# A minibinder at the strands of a plant PPM-type phosphatase domain

A phenylalanine, set in a run of hydrophobic strand residues, is the most distinctive feature of this site. The target is a PPM-type phosphatase domain-containing protein from flowering plants (Mesangiospermae), and the sequence shown may be only one domain of it. The binder is a 64-residue minibinder. Nothing here is measured in the laboratory: the structures and the effects on binding are all computed.

Target sequence: MSNKVFHEWKEAYLSAFKVMDKELKLNEKLDCSTSGTTAVTIIKQGEDLVIANLGDSRAMLGTLTENGLMVVQLTTDLKPSLPSEAERIKKNNGRIFALRNEPDTLRVWLPNDNFPGLAMTRAFGDFQLKNYGIISIPKISYHRLTVNDQFLVLATDGVKQLLNLNKLKN

Starting binder sequence: MYVERRGRVISIYDDDGRRVAAVVPINGLPALDILEVNDDDGVVFTIYDDDDDVVLVIRVRRRR

Here is the predicted structure of the unmutated complex.
Amino acid sequence: MSNKVFHEWKEAYLSAFKVMDKELKLNEKLDCSTSGTTAVTIIKQGEDLVIANLGDSRAMLGTLTENGLMVVQLTTDLKPSLPSEAERIKKNNGRIFALRNEPDTLRVWLPNDNFPGLAMTRAFGDFQLKNYGIISIPKISYHRLTVNDQFLVLATDGVKQLLNLNKLKN
Amino acid sequence: MYVERRGRVISIYDDDGRRVAAVVPINGLPALDILEVNDDDGVVFTIYDDDDDVVLVIRVRRRR
Repeated sequence: MSNKVFHEWKEAYLSAFKVMDKELKLNEKLDCSTSGTTAVTIIKQGEDLVIANLGDSRAMLGTLTENGLMVVQLTTDLKPSLPSEAERIKKNNGRIFALRNEPDTLRVWLPNDNFPGLAMTRAFGDFQLKNYGIISIPKISYHRLTVNDQFLVLATDGVKQLLNLNKLKN
Repeated sequence: MYVERRGRVISIYDDDGRRVAAVVPINGLPALDILEVNDDDGVVFTIYDDDDDVVLVIRVRRRR
């Protein structure tokens, strides 16, 4: 894929996600001030993948290696534990801390209220946090498929674990 | 939770009908058998190839 074609897909993704979040904000029937959603999408053009990730949904690749079939993550989870995401949130006066009963899960909070406790840093909706570092800008990634690439897995945060299994016959 | 095959794409849906995972073949994943095991903690989907070898295990945990 040429750099020009990739840039065009990237700009299309950025524009589309902005429009989608704007439409959610303008919809009077939906209360998205305290709720939101994540997304992962892939465009395949020939052997080229352009991947957009918003939040902690994942795109993963099953590919054959010398050690057998491996599953590798193509996206980066956009959570408060990621330093660049934390920096943006803190710079915009959001707070990051974990609940006592869930010490391994960092969450994003309003400056003066221990609410709402969002466990991701980018989402559609969640509009009351949009002034405090939560954004609807996807992270765009690129991957060129090889003959060893067997399958893709797209998964939401409800999918907590994928196991890599070696397939000796391959 | 339930699994749907549409063409060669395998989709996994939660109890609310939301798609929580999709497996999209590229160069592999021939006709597949899927074993689904439910318990109180969630669902495990084990995907086998034509030789009954395990290709992929997907664990989906229910929110608690």

The phenylalanine is target Phe151, and in the starting model binder Val23, Ile26, Leu29, Val55 and Leu56 gather around it. The binder's third strand pairs with the target through backbone hydrogen bonds, running from binder Val20 at target Thr156 to binder Val24 at target Leu152. The binder's sixth strand makes similar bonds with target Gly158 and Lys160, and nearby binder aspartates form salt bridges with target Lys167 and Lys169.

Each round edits the best design so far, called the parent sequence, and is compared with it. Edits always refer to binder positions.

## The binder's third and sixth strands

Round 1 introduces A22Q+V55I, and the variant is predicted to bind more tightly. On the third strand, binder Gln22 keeps the backbone hydrogen bond that alanine makes with target Leu154. On the sixth, Val55 packs against target Phe151, whereas the longer Ile55 reaches target Leu69. Binder Ile58 also comes to rest against target Val159, while Gly28 loses a hydrogen bond to target Gln150. Added hydrophobic contact may account for the gain, but the two edits cannot be credited separately. Both are carried forward.

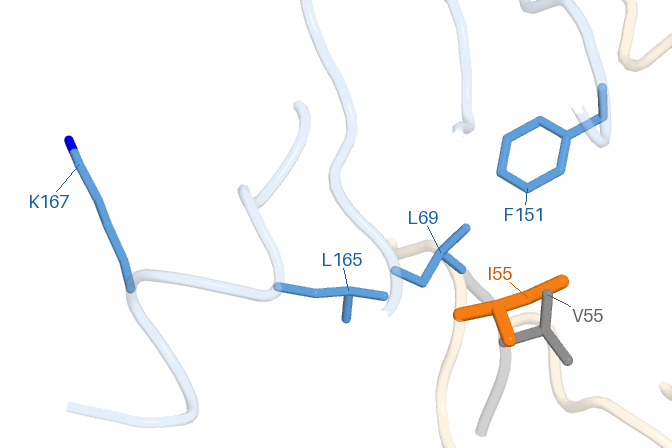
V55I beside target Leu69, Phe151, Leu165 and Lys167, with the old side chain in gray, the new one in orange and the target's residues in blue. The close-ups each come from a single predicted structure, whose polar contacts are dashed; a bond that most other predictions lack is treated as absent in the text.

In round 2, V57I gives a design that is also predicted to bind more tightly. Binder residue 57 forms a backbone hydrogen bond with target Leu163 as either valine or isoleucine. Both are beta-branched and suit a strand, and isoleucine offers more nonpolar surface. The contacts do not explain the gain, however, since packing on Leu163 drops out, as does that of binder Ile26 on target Leu152. Ile57 joins the parent sequence.

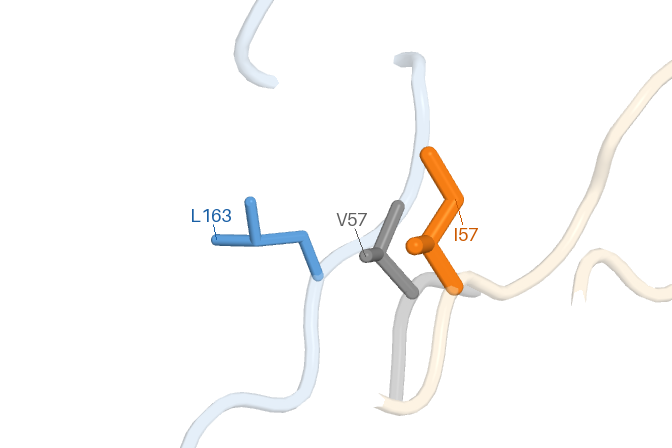
V57I next to target Leu163.

Round 3 combines I57V+I58V, with much weaker predicted binding. Binder Val57 retains the backbone bond to target Leu163. Ile58 packs on both target Val159 and Leu162, but Val58 reaches only Leu162. Binder Ile55 also loses target Leu69 and Phe151, although Val23 and Ile26 pick up contacts with target Phe151 and Leu152, respectively. Shortening two neighboring side chains may loosen the fit of the whole sixth strand. Neither edit is kept.

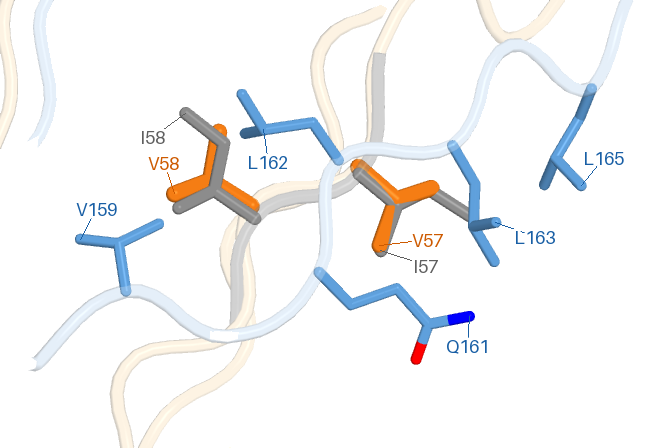
I57V+I58V among target Val159, Gln161, Leu162, Leu163 and Leu165.

The L56V variant of round 4 is predicted to bind more weakly. Binder Leu56 lies against target Phe151, while valine only grazes that ring and target Leu162, Leu163 and Asn164. Binder Leu29 also loses its packing on target Gln150. Valine is probably too short to fill the space, and the new contacts elsewhere, including a salt bridge from binder Arg63 to target Asp157, do not compensate. Leucine stays.

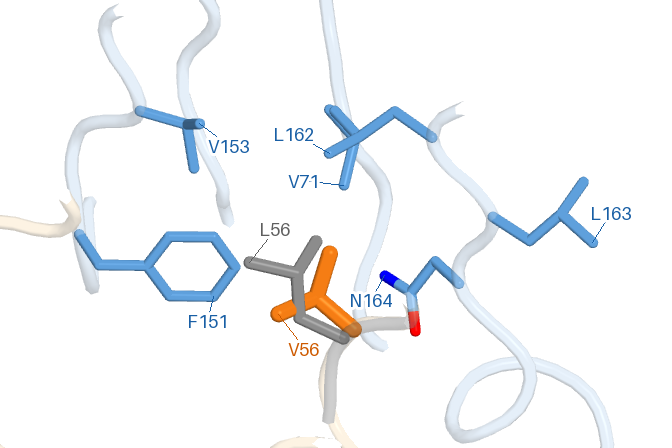
L56V with target Val71, Phe151, Val153, Leu162, Leu163 and Asn164.

Round 5 tests L56Y at the same position, and predicted binding is much weaker. Binder Tyr56 packs on target Leu69, Val71, Leu163 and Asn164 in place of Phe151, and binder Ile55 loses Phe151 as well. Gains elsewhere, among them a salt bridge from binder Asp51 to target Lys169, do not offset the change. Valine and tyrosine both give up firm packing on the phenylalanine, which suggests that leucine has the right length and shape to meet it. The parent sequence is unchanged.

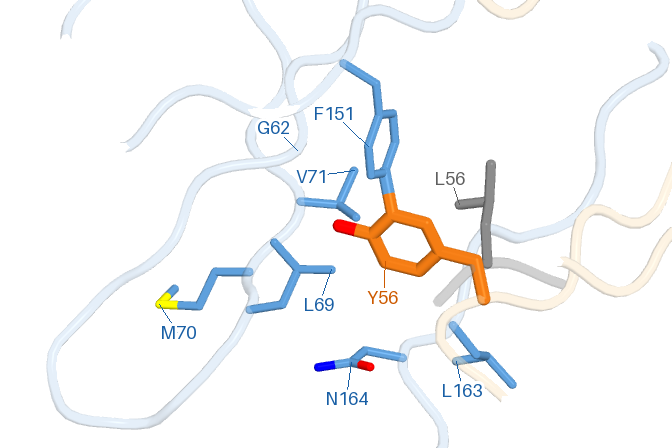
L56Y surrounded by target residues including Leu69, Val71, Phe151, Leu163 and Asn164.

With V24T+N38D+R59Y, the design in round 6 is predicted to bind more tightly. Binder Thr24, similar in shape to valine, preserves the backbone bond with target Leu152, and binder Ile26 regains its packing on that residue. Position 38, on the fourth strand, makes no lasting contact as asparagine or aspartate. Binder Arg59 has backbone bonds to target Lys160 and Gln161, whereas Tyr59 merely brushes target Val159 in this model. These contacts give no clear reason for the improvement, and no edit is isolated. All three enter the parent sequence.

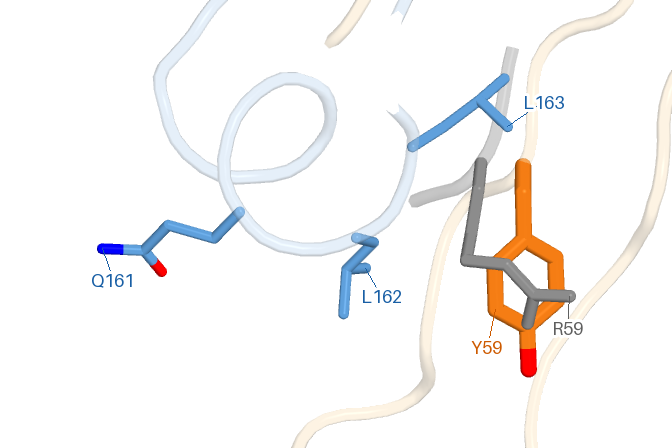
R59Y near target Gln161, Leu162 and Leu163.

Round 7 makes the edit Q22H, which is predicted to bind much more weakly. In the parent sequence, binder Gln22 both pairs with the backbone of target Leu154 and packs against it. Histidine keeps only the backbone bond, while binder Asn27 and Ile57 gain contacts with target Gln150 and Leu163, respectively. A rigid ring may lie along the leucine less easily than a flexible glutamine, though this small difference hardly explains so large a loss. Gln22 is retained.

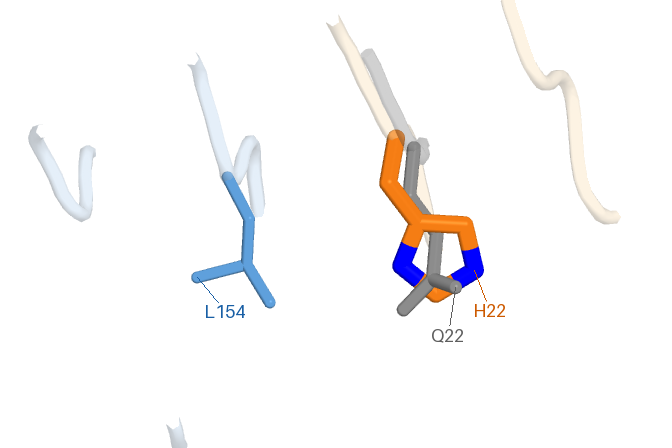
Q22H beside target Leu154.

In round 8, I58V alone yields much weaker predicted binding. Binder Ile58 packs on target Val159 here, and Val58 touches both Val159 and Leu162, so the contacts do not account for the result. The round does show that removing a single carbon at position 58 is costly in the prediction, and the same edit may underlie much of the loss in round 3. Isoleucine remains.

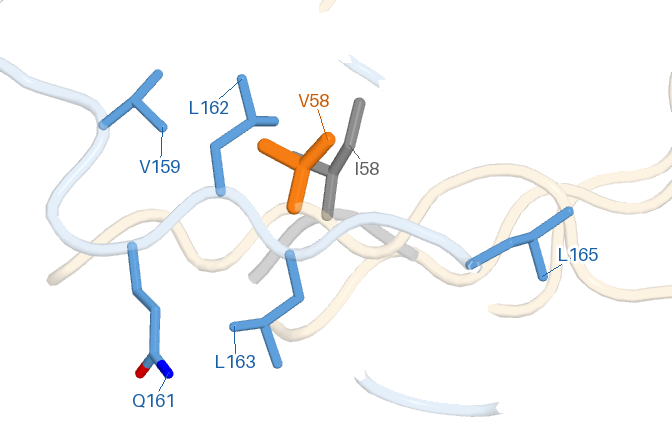
I58V among target Val159, Gln161, Leu162, Leu163 and Leu165.

## The strands and their adjoining loops

Round 9 pairs A21S+I26T, and the variant is predicted to bind much more weakly. In the parent sequence, binder Ala21 only skims target Leu154, Ala155 and Val159. Binder Ile26, in the loop after the third strand, nestles against target Leu145, Asp149, Gln150, Phe151 and Leu152 and pairs with the Gln150 backbone. The variant cannot be placed on the target with confidence, so its contacts are unknown. A smaller, polar residue at position 26 is a plausible cause, but Ser21 may contribute. Both edits are dropped.

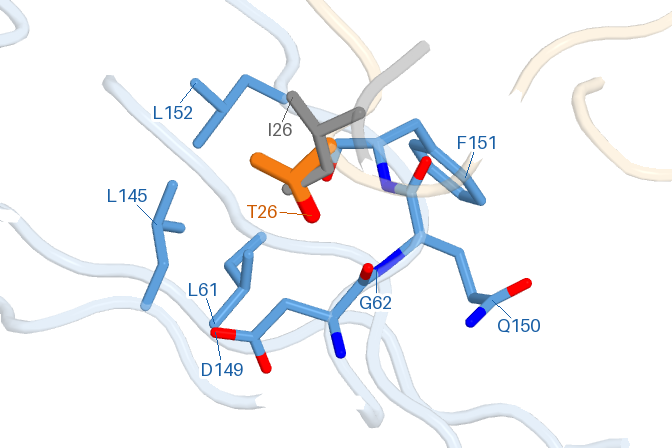
I26T, with the variant laid onto the earlier design's pose, near target residues including Leu145, Asp149, Gln150, Phe151 and Leu152.

R61P, the edit in round 10, leads to tighter predicted binding. Binder Arg61, toward the end of the sixth strand, has no persistent target contact in the parent sequence, whereas Pro61 packs on target Lys160. The proline ring may sit well against the nonpolar part of the lysine, and the edit also removes a positive charge near another. Pro61 is carried forward.

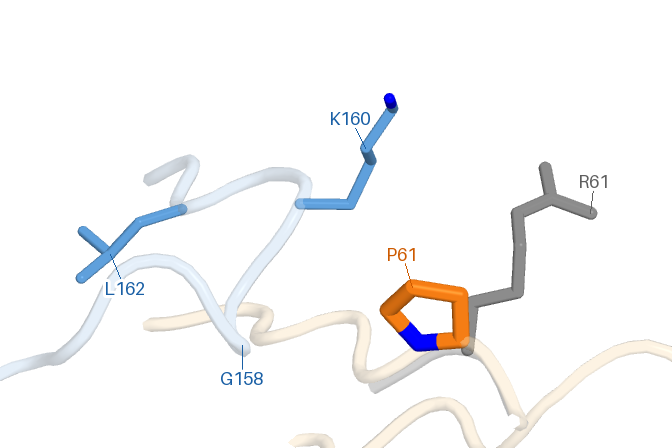
R61P with target Gly158, Lys160 and Leu162.

Round 11 applies I55V+I57T+I58T, and the result is predicted to bind much more weakly. In the parent sequence, binder Ile55 covers target Leu69 and Phe151, Ile57 pairs with target Leu163 and packs on Leu168, and Ile58 meets target Val159 and Leu162. The variant has no reliable modelled position. All three replacements are smaller, and the threonines bring hydroxyl groups to a hydrophobic surface. The loss fits a preference for larger aliphatic residues along this strand, although it cannot be divided among the edits. None is kept.

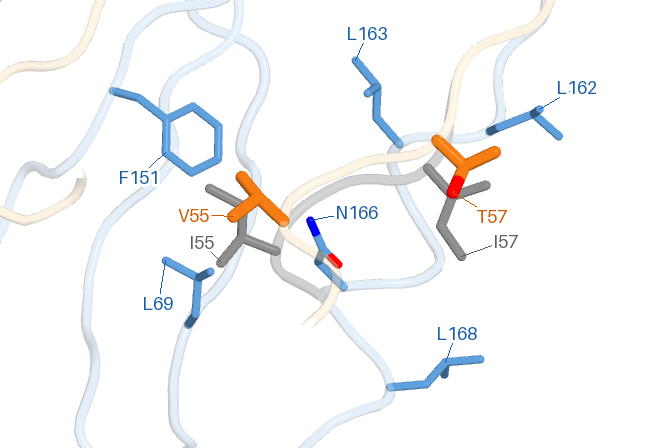
I55V and I57T with target Leu69, Phe151, Leu162, Leu163, Asn166 and Leu168.

For D53R in round 12, predicted binding is about the same. Binder residue 53 sits in the loop before the sixth strand and makes no stable target contact with either side chain. Its salt bridge to target Lys169 in the starting model is already absent from the parent sequence, which may be why reversing the charge matters so little. Asp53 stays.

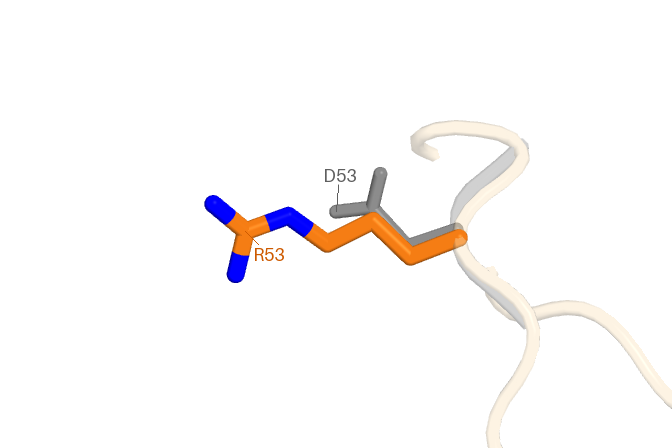
D53R, with no target residue close enough to be drawn.

## The loop at target Gln150 and the binder's fourth strand

The I26S variant of round 13 is predicted to bind much more weakly. The binder adopts a different pose, in which Ser26 hydrogen-bonds to the backbone of target Gly158 and the contacts of Ile26 with target Leu145 and Asp149 through Leu152 are gone. Because this edit stands alone, it ties the loss to position 26. The bulky nonpolar side chain appears to anchor the loop and, with it, the binder's orientation. The edit is discarded.

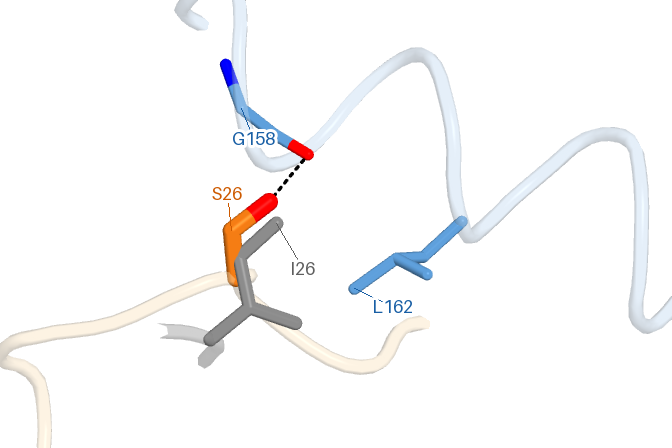
I26S with target Gly158 and Leu162, the old binder laid onto the new pose.

Round 14 brings I26D+A31P and much weaker predicted binding. The pose again changes, and binder Asp26 lies against target Leu162, away from the isoleucine's site. Binder loop residue 31 has no lasting contact as alanine or proline. A carboxylate is likely a poor match for a largely hydrophobic site that also borders target Asp149. This agrees with the serine and threonine variants, though proline could separately alter the loop. The parent sequence is retained.

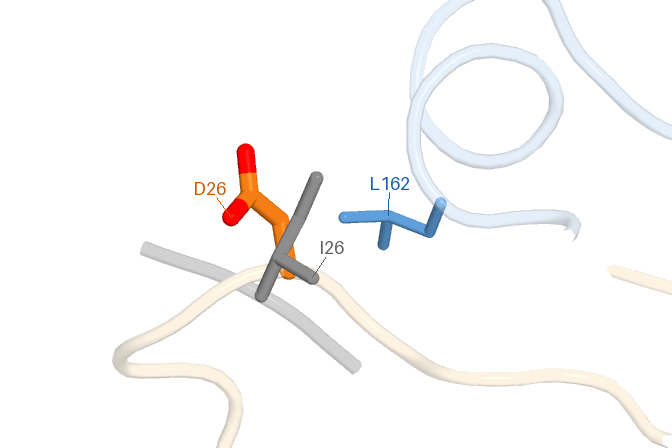
I26D next to target Leu162, with the old binder laid onto the new pose.

In round 15, E36P leaves predicted binding essentially unchanged. Binder position 36 lies on the fourth strand and does not steadily touch the target before or after the edit. Proline often disrupts strands, but any such effect does not show in the modelled binding. The edit is not adopted.

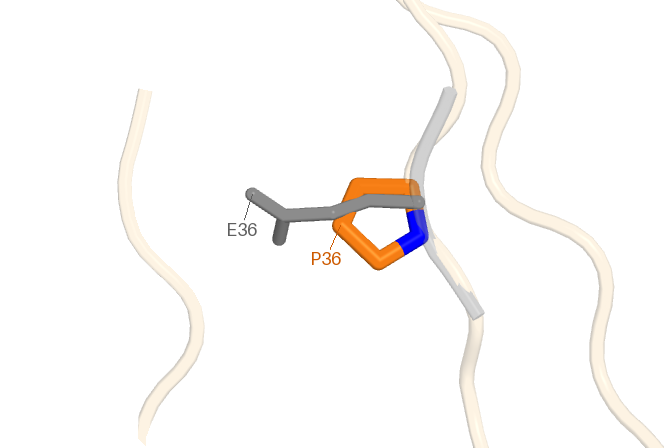
E36P, with no target residue near enough to appear.

Round 16 introduces L29D, and the design is predicted to bind much more weakly. Binder Leu29 packs on target Gln150 and Phe151, while Asp29 holds no contact with the target. Binder Val23 and Ile57 gain packing on target Phe151 and Leu165, respectively, without making up the difference. A short, charged side chain probably cannot cover the aromatic ring as leucine does. Leu29 is kept.

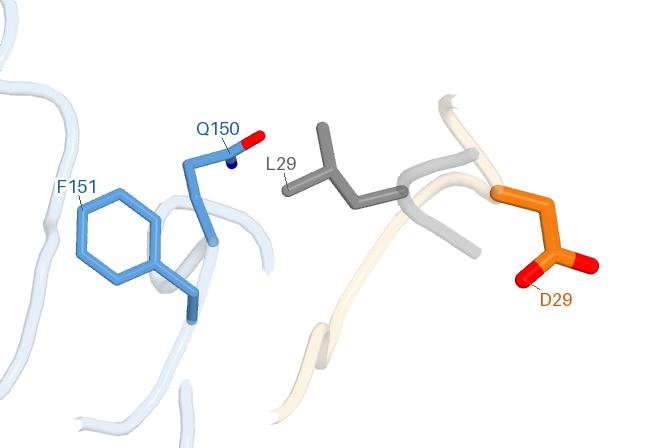
L29D beside target Gln150 and Phe151.

## The assembled interface

The best design overall is the one from round 10, carrying A22Q+V24T+N38D+V55I+V57I+R59Y+R61P. It is predicted to bind much more tightly than the starting binder, and its interface is modelled with confidence. In this model, binder Tyr59 makes the backbone bonds with target Lys160 and Gln161 that are missing in round 6, and it also packs on Lys160.

Final binder sequence: MYVERRGRVISIYDDDGRRVAQVTPINGLPALDILEVDDDDGVVFTIYDDDDDVILIIYVPRRR

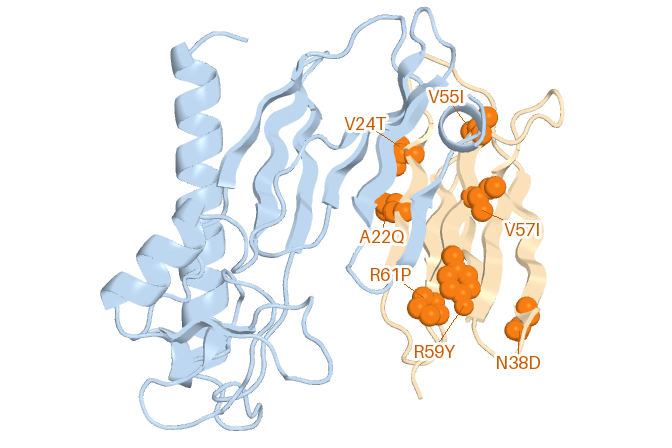
The whole final complex, with the target in pale blue, the binder in pale orange and the side chains that differ from the start as orange spheres.

## What the target wants from a binder

The predictions favor a binder that pairs with the target's backbone along two stretches. Binder positions 20, 22 and 24 meet target Thr156, Leu154 and Leu152, while binder positions 57 and 59 meet target Leu163, Lys160 and Gln161. Backbone pairing alone appears insufficient, since His22 keeps its bond yet is predicted to bind much more weakly than Gln22.

Around target Phe151, the predictions favor well-fitted aliphatic side chains: isoleucine at binder position 26 and leucine at 29 and 56. Along the sixth strand, they favor isoleucine over valine at 57 and 58, facing target Leu168, Val159 and Leu162, and proline over arginine at 61, against target Lys160. Ile55, Thr24, Asp38 and Tyr59 belong to the best design, but each has support only in combination with other edits.

The changes to avoid, according to the predictions, are small polar or acidic residues at binder position 26, aspartate at 29, valine or tyrosine at 56, histidine at 22 and shorter side chains at 58. Binder positions 36 and 53, which lack steady contact with the target, tolerate the edits tested but show no predicted benefit from them.